A nanobody against a Reelin domain-containing protein from Pieris macdunnoughi

Target, the Reelin domain-containing protein: MISRLVVLFLLYWRHRTQPLSTIPYRFVASSAMYRPGMRITVSIEGVDTFKGFFIQARSVETNDWIGAWEKTPNTTVHPECSSVTHADPRDKSRATLVWRSPQHTHGRVYFTGTILKNYGTFWSNLIADAPQDPADLQIIG

Starting nanobody, numbered sequentially along the chain: QVQLVESGGGLVQAGGSLRLSCAASGFTSIIFMEAWYRQAPGKEREWVAAILPQNGEAKYADSVKGRFTISRDNAKNTVYLQMNSLKPEDTAVYYCYVFSLGSYWGQGTQVTVSA

Predicted complex (target, then binder):
Amino acid sequence: MISRLVVLFLLYWRHRTQPLSTIPYRFVASSAMYRPGMRITVSIEGVDTFKGFFIQARSVETNDWIGAWEKTPNTTVHPECSSVTHADPRDKSRATLVWRSPQHTHGRVYFTGTILKNYGTFWSNLIADAPQDPADLQIIG
Amino acid sequence: QVQLVESGGGLVQAGGSLRLSCAASGFTSIIFMEAWYRQAPGKEREWVAAILPQNGEAKYADSVKGRFTISRDNAKNTVYLQMNSLKPEDTAVYYCYVFSLGSYWGQGTQVTVSA
């Protein structure tokens, strides 16, 4: 039996997003763990250019939209969705994004979204690579 | 060319329901986010609800949780706002918002809830 979510995913994949194995960008985060009010840097870069992105931060524990992005002249933020996007669609070779964790919680975070090379070419459902060091999992109280 | 066409506004009694529609056309790139905002006379525009078209996930402002539902029809590229249990404080011009390569706003549709 094919669920409604699986059907929507198959239709989406067939028409729009590129295979993940073809992505020409590095998409990385400086940490997968956060303390209250912590800053984490998220970056996109590669030899190929990209026009845009839509990146969201989520709690590993709850899968909720968490935290806030620092706005810069090169980005637009959507606080309602804990997401950050490009400010304009000009070609970029690099983006450096700063996420700030919630003020009163600690936990694990992952950064997910879409990178757009041009209006017809994009990679969706990306997850940023982050350190897997056991020390990063230790919460300082 | 990009067009956002809003419909479904009107006059309704308190406790009633309305469904707003926003038909999107002319987008040549992925739509990242769709939302509804509203603006009452003398107040700043405020966020009401948002949906992520890729997975259908939605979020709501506290003032409308449990009463309003945002949804979309992928085939028609149309986003909806089902508004139930309407209150006079919901009276406002409602605006459709779409983020793709840039930000796009509809012209707004008036919703008036009488006591």

All structures and effects described here were computed by prediction, and none was measured.

The first candidate, S29W/M33S, bound far more weakly in prediction than the starting nanobody, which remained the incumbent. In CDR1, Ser29 had rested against the target's Tyr119 and hydrogen-bonded to its backbone, while Met33 lay against the target's Phe54, His78 and Cys81. One edit replaced a small hydroxyl with a bulky ring and the other stripped away nonpolar surface, but the complex could not be modelled reliably enough to tell which mattered.

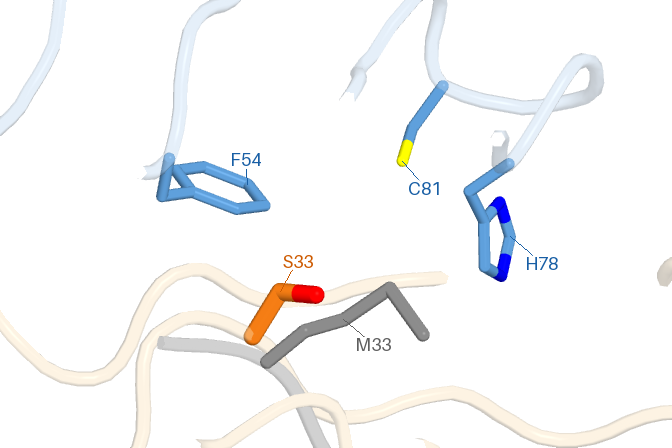
M33S beside the target's Phe54, His78 and Cys81, with the old side chain gray, the new one orange and target residues blue. Here and below, any dashes link polar atoms that lie close in one sampled model; the description keeps to bonds found in a majority of the models.

With S29G/F32W, predicted affinity fell steeply. Glycine has no side chain to offer the target's Tyr119, and tryptophan needs more room than the binder's Phe32 had occupied against the target's Phe54 and Thr114. Either could have hurt, though no dependable structure emerged to show how.

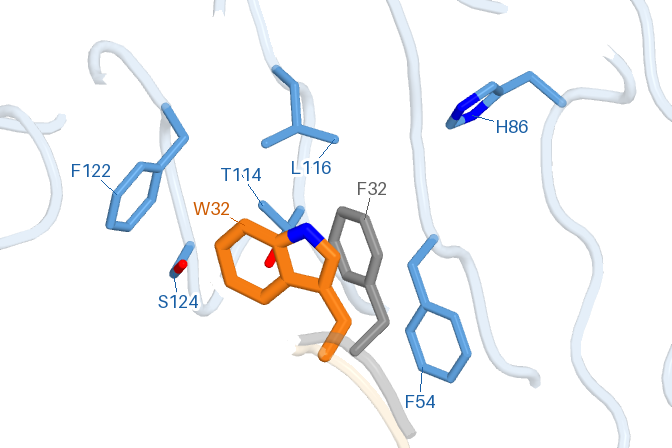
F32W among the target's Phe54, His86, Thr114, Leu116, Phe122 and Ser124.

F32D/S100T brought a large predicted loss. The binder's Asp32 still met the target's Phe54 but no longer reached Thr114, and Thr100 in CDR3 gave up the faint contact that serine had made with the target's His86. The binder's Leu101 picked up the target's Tyr119, while its Phe99 left the target's His78. Placing a carboxylate against an aromatic surface was a plausible cost, although that edit was not tested alone.

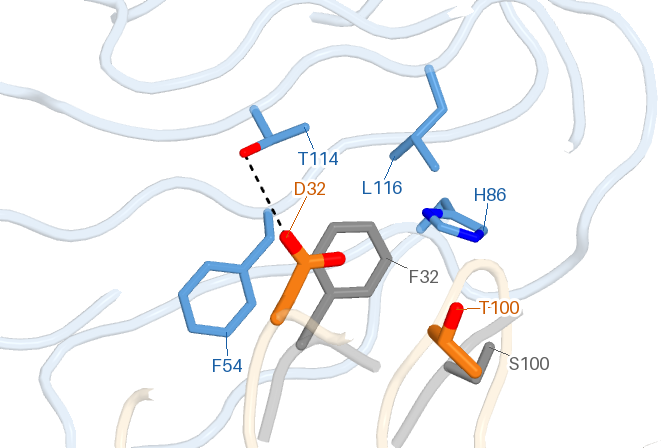
F32D/S100T with the target's Phe54, His86, Thr114 and Leu116.

For F32L/M33K, predicted binding was stronger, and this candidate became the incumbent. Leu32 preserved the nonpolar contact with the target's Phe54 and Thr114. Lys33 lay along the target's Phe54 and Cys81 as methionine had, but also hydrogen-bonded to His78 and formed a salt bridge with Glu80. Lysine's hydrocarbon stem and charged tip appear well matched to a nonpolar patch with an acid at its edge, though the gain belonged to both edits together. Elsewhere, the binder's Leu101 gained the target's Lys51 and Tyr119, and its Phe99 lost the target's His78.

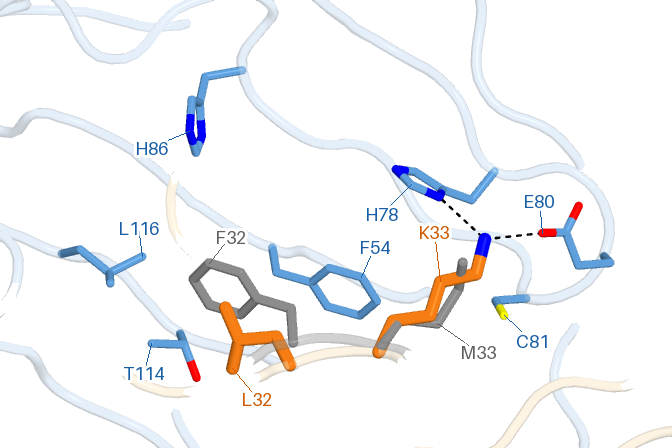
F32L/M33K among the target's Phe54, His78, Glu80, Cys81, His86, Thr114 and Leu116.

I30M/L101H made the modelled interaction much weaker than the incumbent's, and its binding geometry was uncertain. The binder's Ile30 had leaned on the target's Phe122. In CDR3, Leu101 had nestled among the target's Lys51, Leu116 and Tyr119, its backbone hydrogen-bonded to His86. A polar, flat imidazole may be a poor substitute for leucine in that largely nonpolar setting.

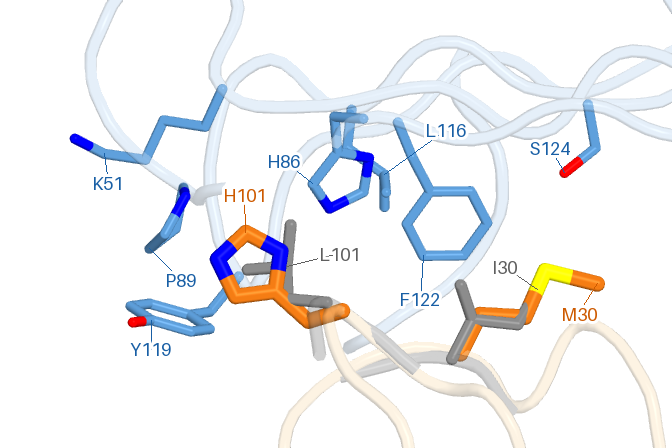
I30M/L101H with the target's Lys51, His86, Pro89, Leu116, Tyr119, Phe122 and Ser124.

The candidate L52T/Y97N was expected to hurt binding severely. Leu52 in CDR2 had spanned the target's Phe54 and Trp65, and Tyr97 in CDR3 had been seen against the target's His78. Both replacements are shorter and more polar, so a loss of nonpolar contact is a reasonable guess, but there was no trustworthy arrangement of the chains to check it against.

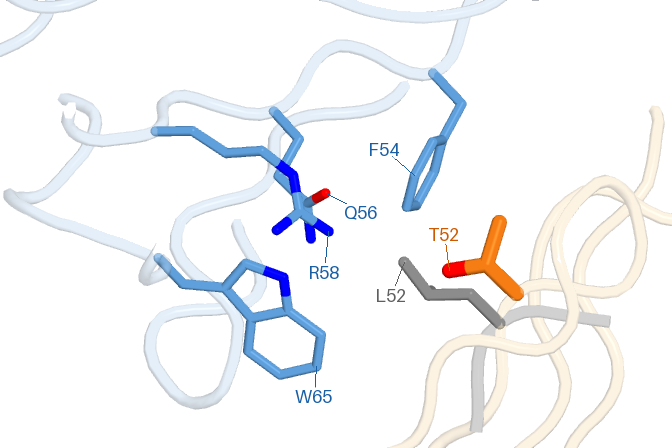
L52T near the target's Phe54, Gln56, Arg58 and Trp65.

Predicted affinity dropped sharply with I30M/A58L. Met30 kept the contact with the target's Phe122, and Leu58 in CDR2 lost only alanine's glancing touch on the target's Trp65. The binder's Gln54 gave up its hydrogen bond to the target's Ser124 and lay against Asn125 instead. These modest shifts did not account for so large a fall.

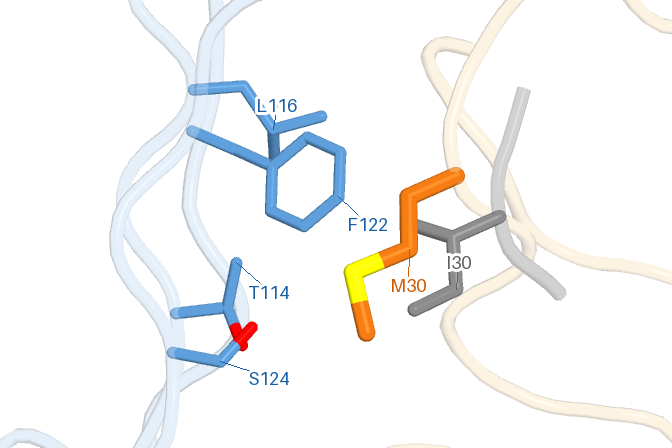
I30M with the target's Thr114, Leu116, Phe122 and Ser124.

S29L/A58L produced a heavy predicted loss. Leu29 stayed against the target's Tyr119 but lacked serine's hydrogen bond to its backbone, and Leu58 again found no lasting partner. The binder's Ile30 gained the target's Leu116, while its Lys33 slipped off the target's Cys81. The missing hydrogen bond may have mattered, but A58L had also been part of the preceding loss.

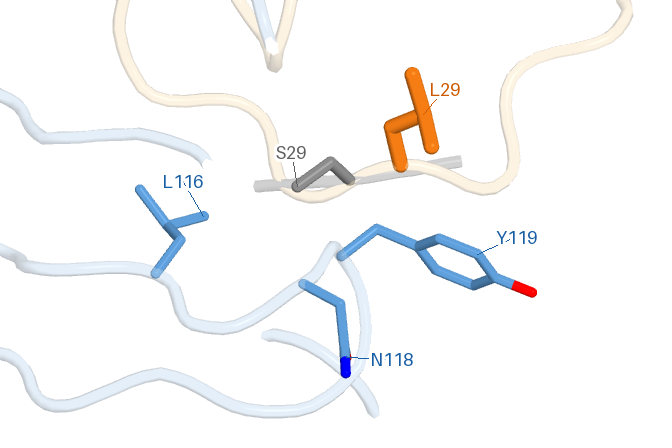
S29L beside the target's Leu116, Asn118 and Tyr119.

With S29L/K59M, predicted binding was far weaker, and the model settled on no clear complex. Leucine again removed the hydroxyl at binder position 29. Methionine kept a long side chain where Lys59 of CDR2 had lain against the target's Trp65, but removed a positive charge, which can interact favorably with an indole ring. The two effects could not be separated.

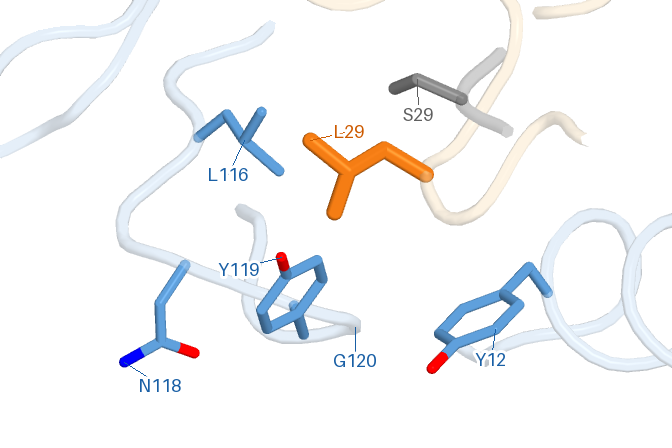
S29L with the target's Tyr12, Leu116, Asn118, Tyr119 and Gly120.

T28P/Q54L left predicted affinity about level, so the incumbent stayed. Thr28 in CDR1 had only grazed the target's His15 and Tyr119, whereas proline sat firmly against the tyrosine. Leu54 in CDR2 lost glutamine's hydrogen bond to the target's Ser124 and merely brushed that residue and Thr114. Either both edits were minor or their effects cancelled.

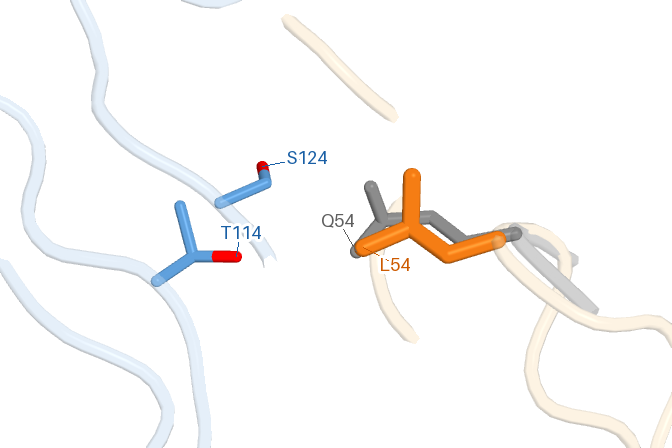
Q54L near the target's Thr114 and Ser124.

Under I30S/Q54T, the modelled interaction weakened greatly, with no convincing placement of the nanobody. Serine offers little of the nonpolar surface that Ile30 had presented to the target's Phe122, and threonine has a shorter reach than Gln54 toward the target's Ser124. Since the previous candidate had shed that hydrogen bond without a net cost, I30S was the likelier cause, though this remained an inference.

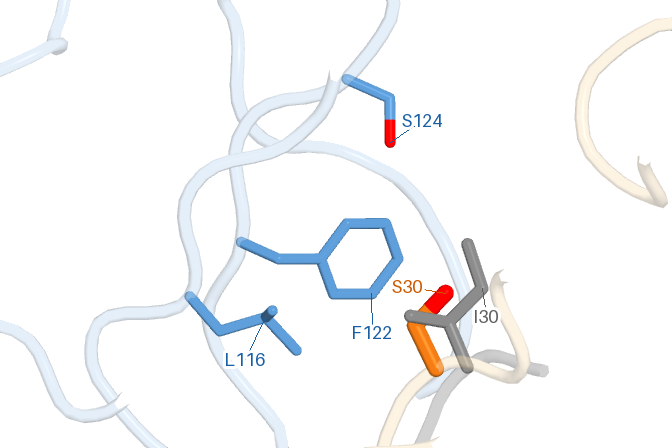
I30S beside the target's Leu116, Phe122 and Ser124.

T28P/E57D made no appreciable difference to predicted binding and was not carried forward. Pro28 again rested on the target's Tyr119. In CDR2, Asp57 kept glutamate's salt bridge to the target's Arg58 and also lay against Trp65, suggesting that an acid of either length could serve there.

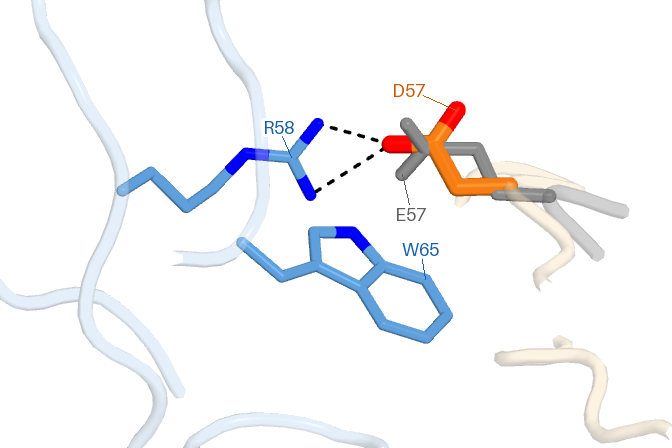
E57D with the target's Arg58 and Trp65.

L52T/Y97W sent predicted affinity far down and gave no credible binding mode. This time the binder kept an aromatic residue at position 97, near the target's His78, yet fared as it had with asparagine. The shared edit, L52T, pointed to a need for leucine's reach between the target's Phe54 and Trp65, although both replacements of Tyr97 might also have been harmful.

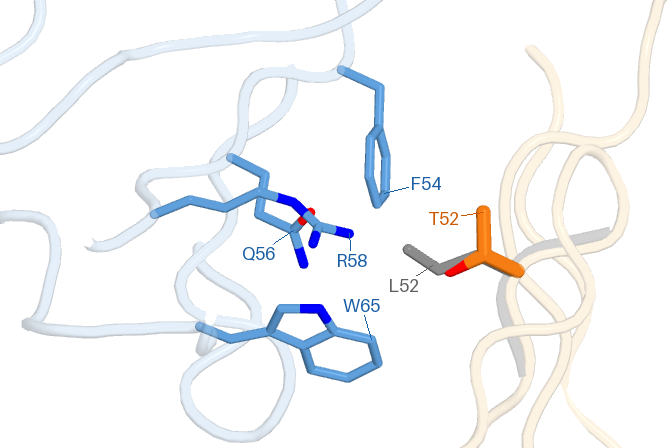
L52T, laid onto the earlier design's pose, with the target's Phe54, Gln56, Arg58 and Trp65.

For S29N/L32V, the predicted loss was large and the structure again unresolved. Asparagine can form hydrogen bonds but may not reproduce serine's compact fit at the backbone of the target's Tyr119. Valine is shorter than leucine and may fall short of the target's Phe54 and Thr114. Neither explanation could be singled out.

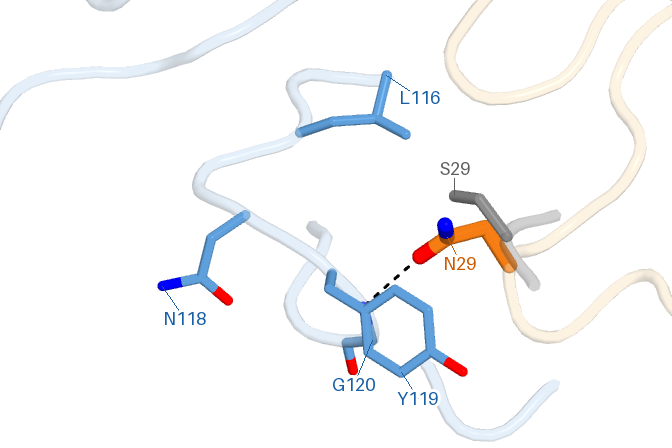
S29N beside the target's Leu116, Asn118, Tyr119 and Gly120.

With T28P/G102D, predicted affinity rose, and the pair joined F32L/M33K in a new incumbent. Pro28 lay against the target's Tyr119 and now made a backbone hydrogen bond to His15. In CDR3, where Gly102 had no persistent contact, aspartate hydrogen-bonded to the same tyrosine, so that CDR1 and CDR3 both held it more closely. Earlier candidates with T28P had been neutral, which suggested a contribution from Asp102, alone or in concert with the proline.

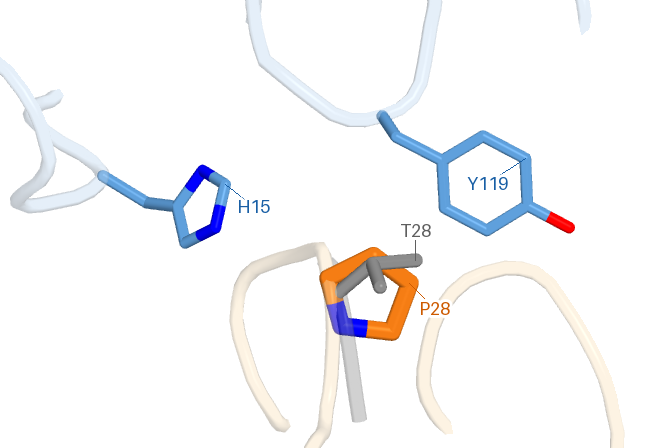
T28P with the target's His15 and Tyr119.

K59R/D102G was expected to hurt binding relative to that incumbent and was set aside. Arg59 retained lysine's contact with the target's Trp65, while the return to glycine erased the hydrogen bond to the target's Tyr119. This fitted a useful role for Asp102, though a cost from arginine could not be excluded.

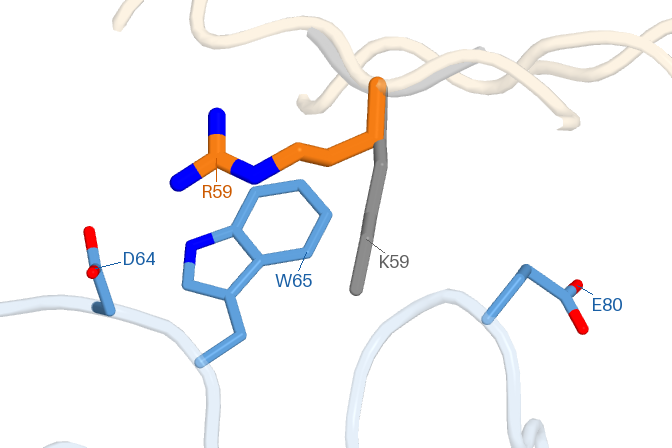
K59R near the target's Asp64, Trp65 and Glu80.

The best design overall carried T28P/F32L/M33K/G102D. Its predicted binding was far stronger than that of the starting nanobody, and its interface was modelled with confidence.

Final sequence: QVQLVESGGGLVQAGGSLRLSCAASGFPSIILKEAWYRQAPGKEREWVAAILPQNGEAKYADSVKGRFTISRDNAKNTVYLQMNSLKPEDTAVYYCYVFSLDSYWGQGTQVTVSA

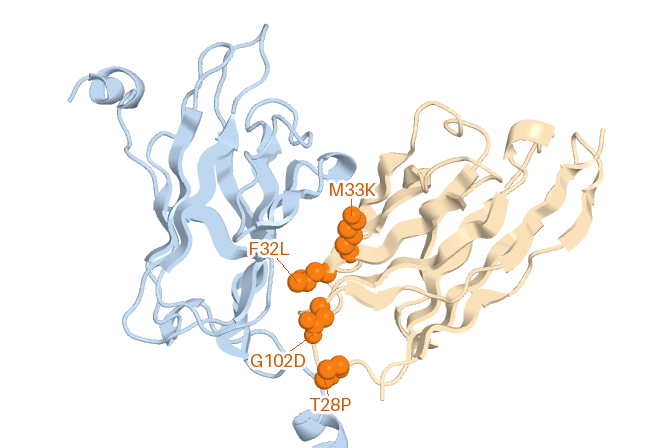
The whole final complex, with the target pale blue, the binder pale orange and the side chains that differ from the start as orange spheres.

The predictions favor a binder that covers the target's Phe54 with nonpolar side chains and pairs with the polar groups around it. The binder's Leu32, Leu52, Phe99 and the stem of Lys33 supplied that cover, while the lysine's tip reached the target's His78 and Glu80. Framework residues Tyr37 and Trp47 also met that glutamate. Around the target's Tyr119, the favored binder residues were proline at 28, a small hydrogen-bonding serine at 29, leucine at 101 and aspartate at 102. The binder's Ile30 provided nonpolar contact with the target's Phe122, an acid of either length at binder position 57 paired with the target's Arg58, and the binder's Lys59 lay against the target's Trp65.

The predictions argue against replacing the binder's Ser29, placing short or polar residues at its positions 30, 32, 52 or 101, and introducing tryptophan at 32 or leucine at 58. Even methionine at 30 appeared only in weaker candidates, as did changes to Tyr97 and Lys59. Because every candidate carried paired edits, these preferences are inferred from combinations and remain unproven for single residues.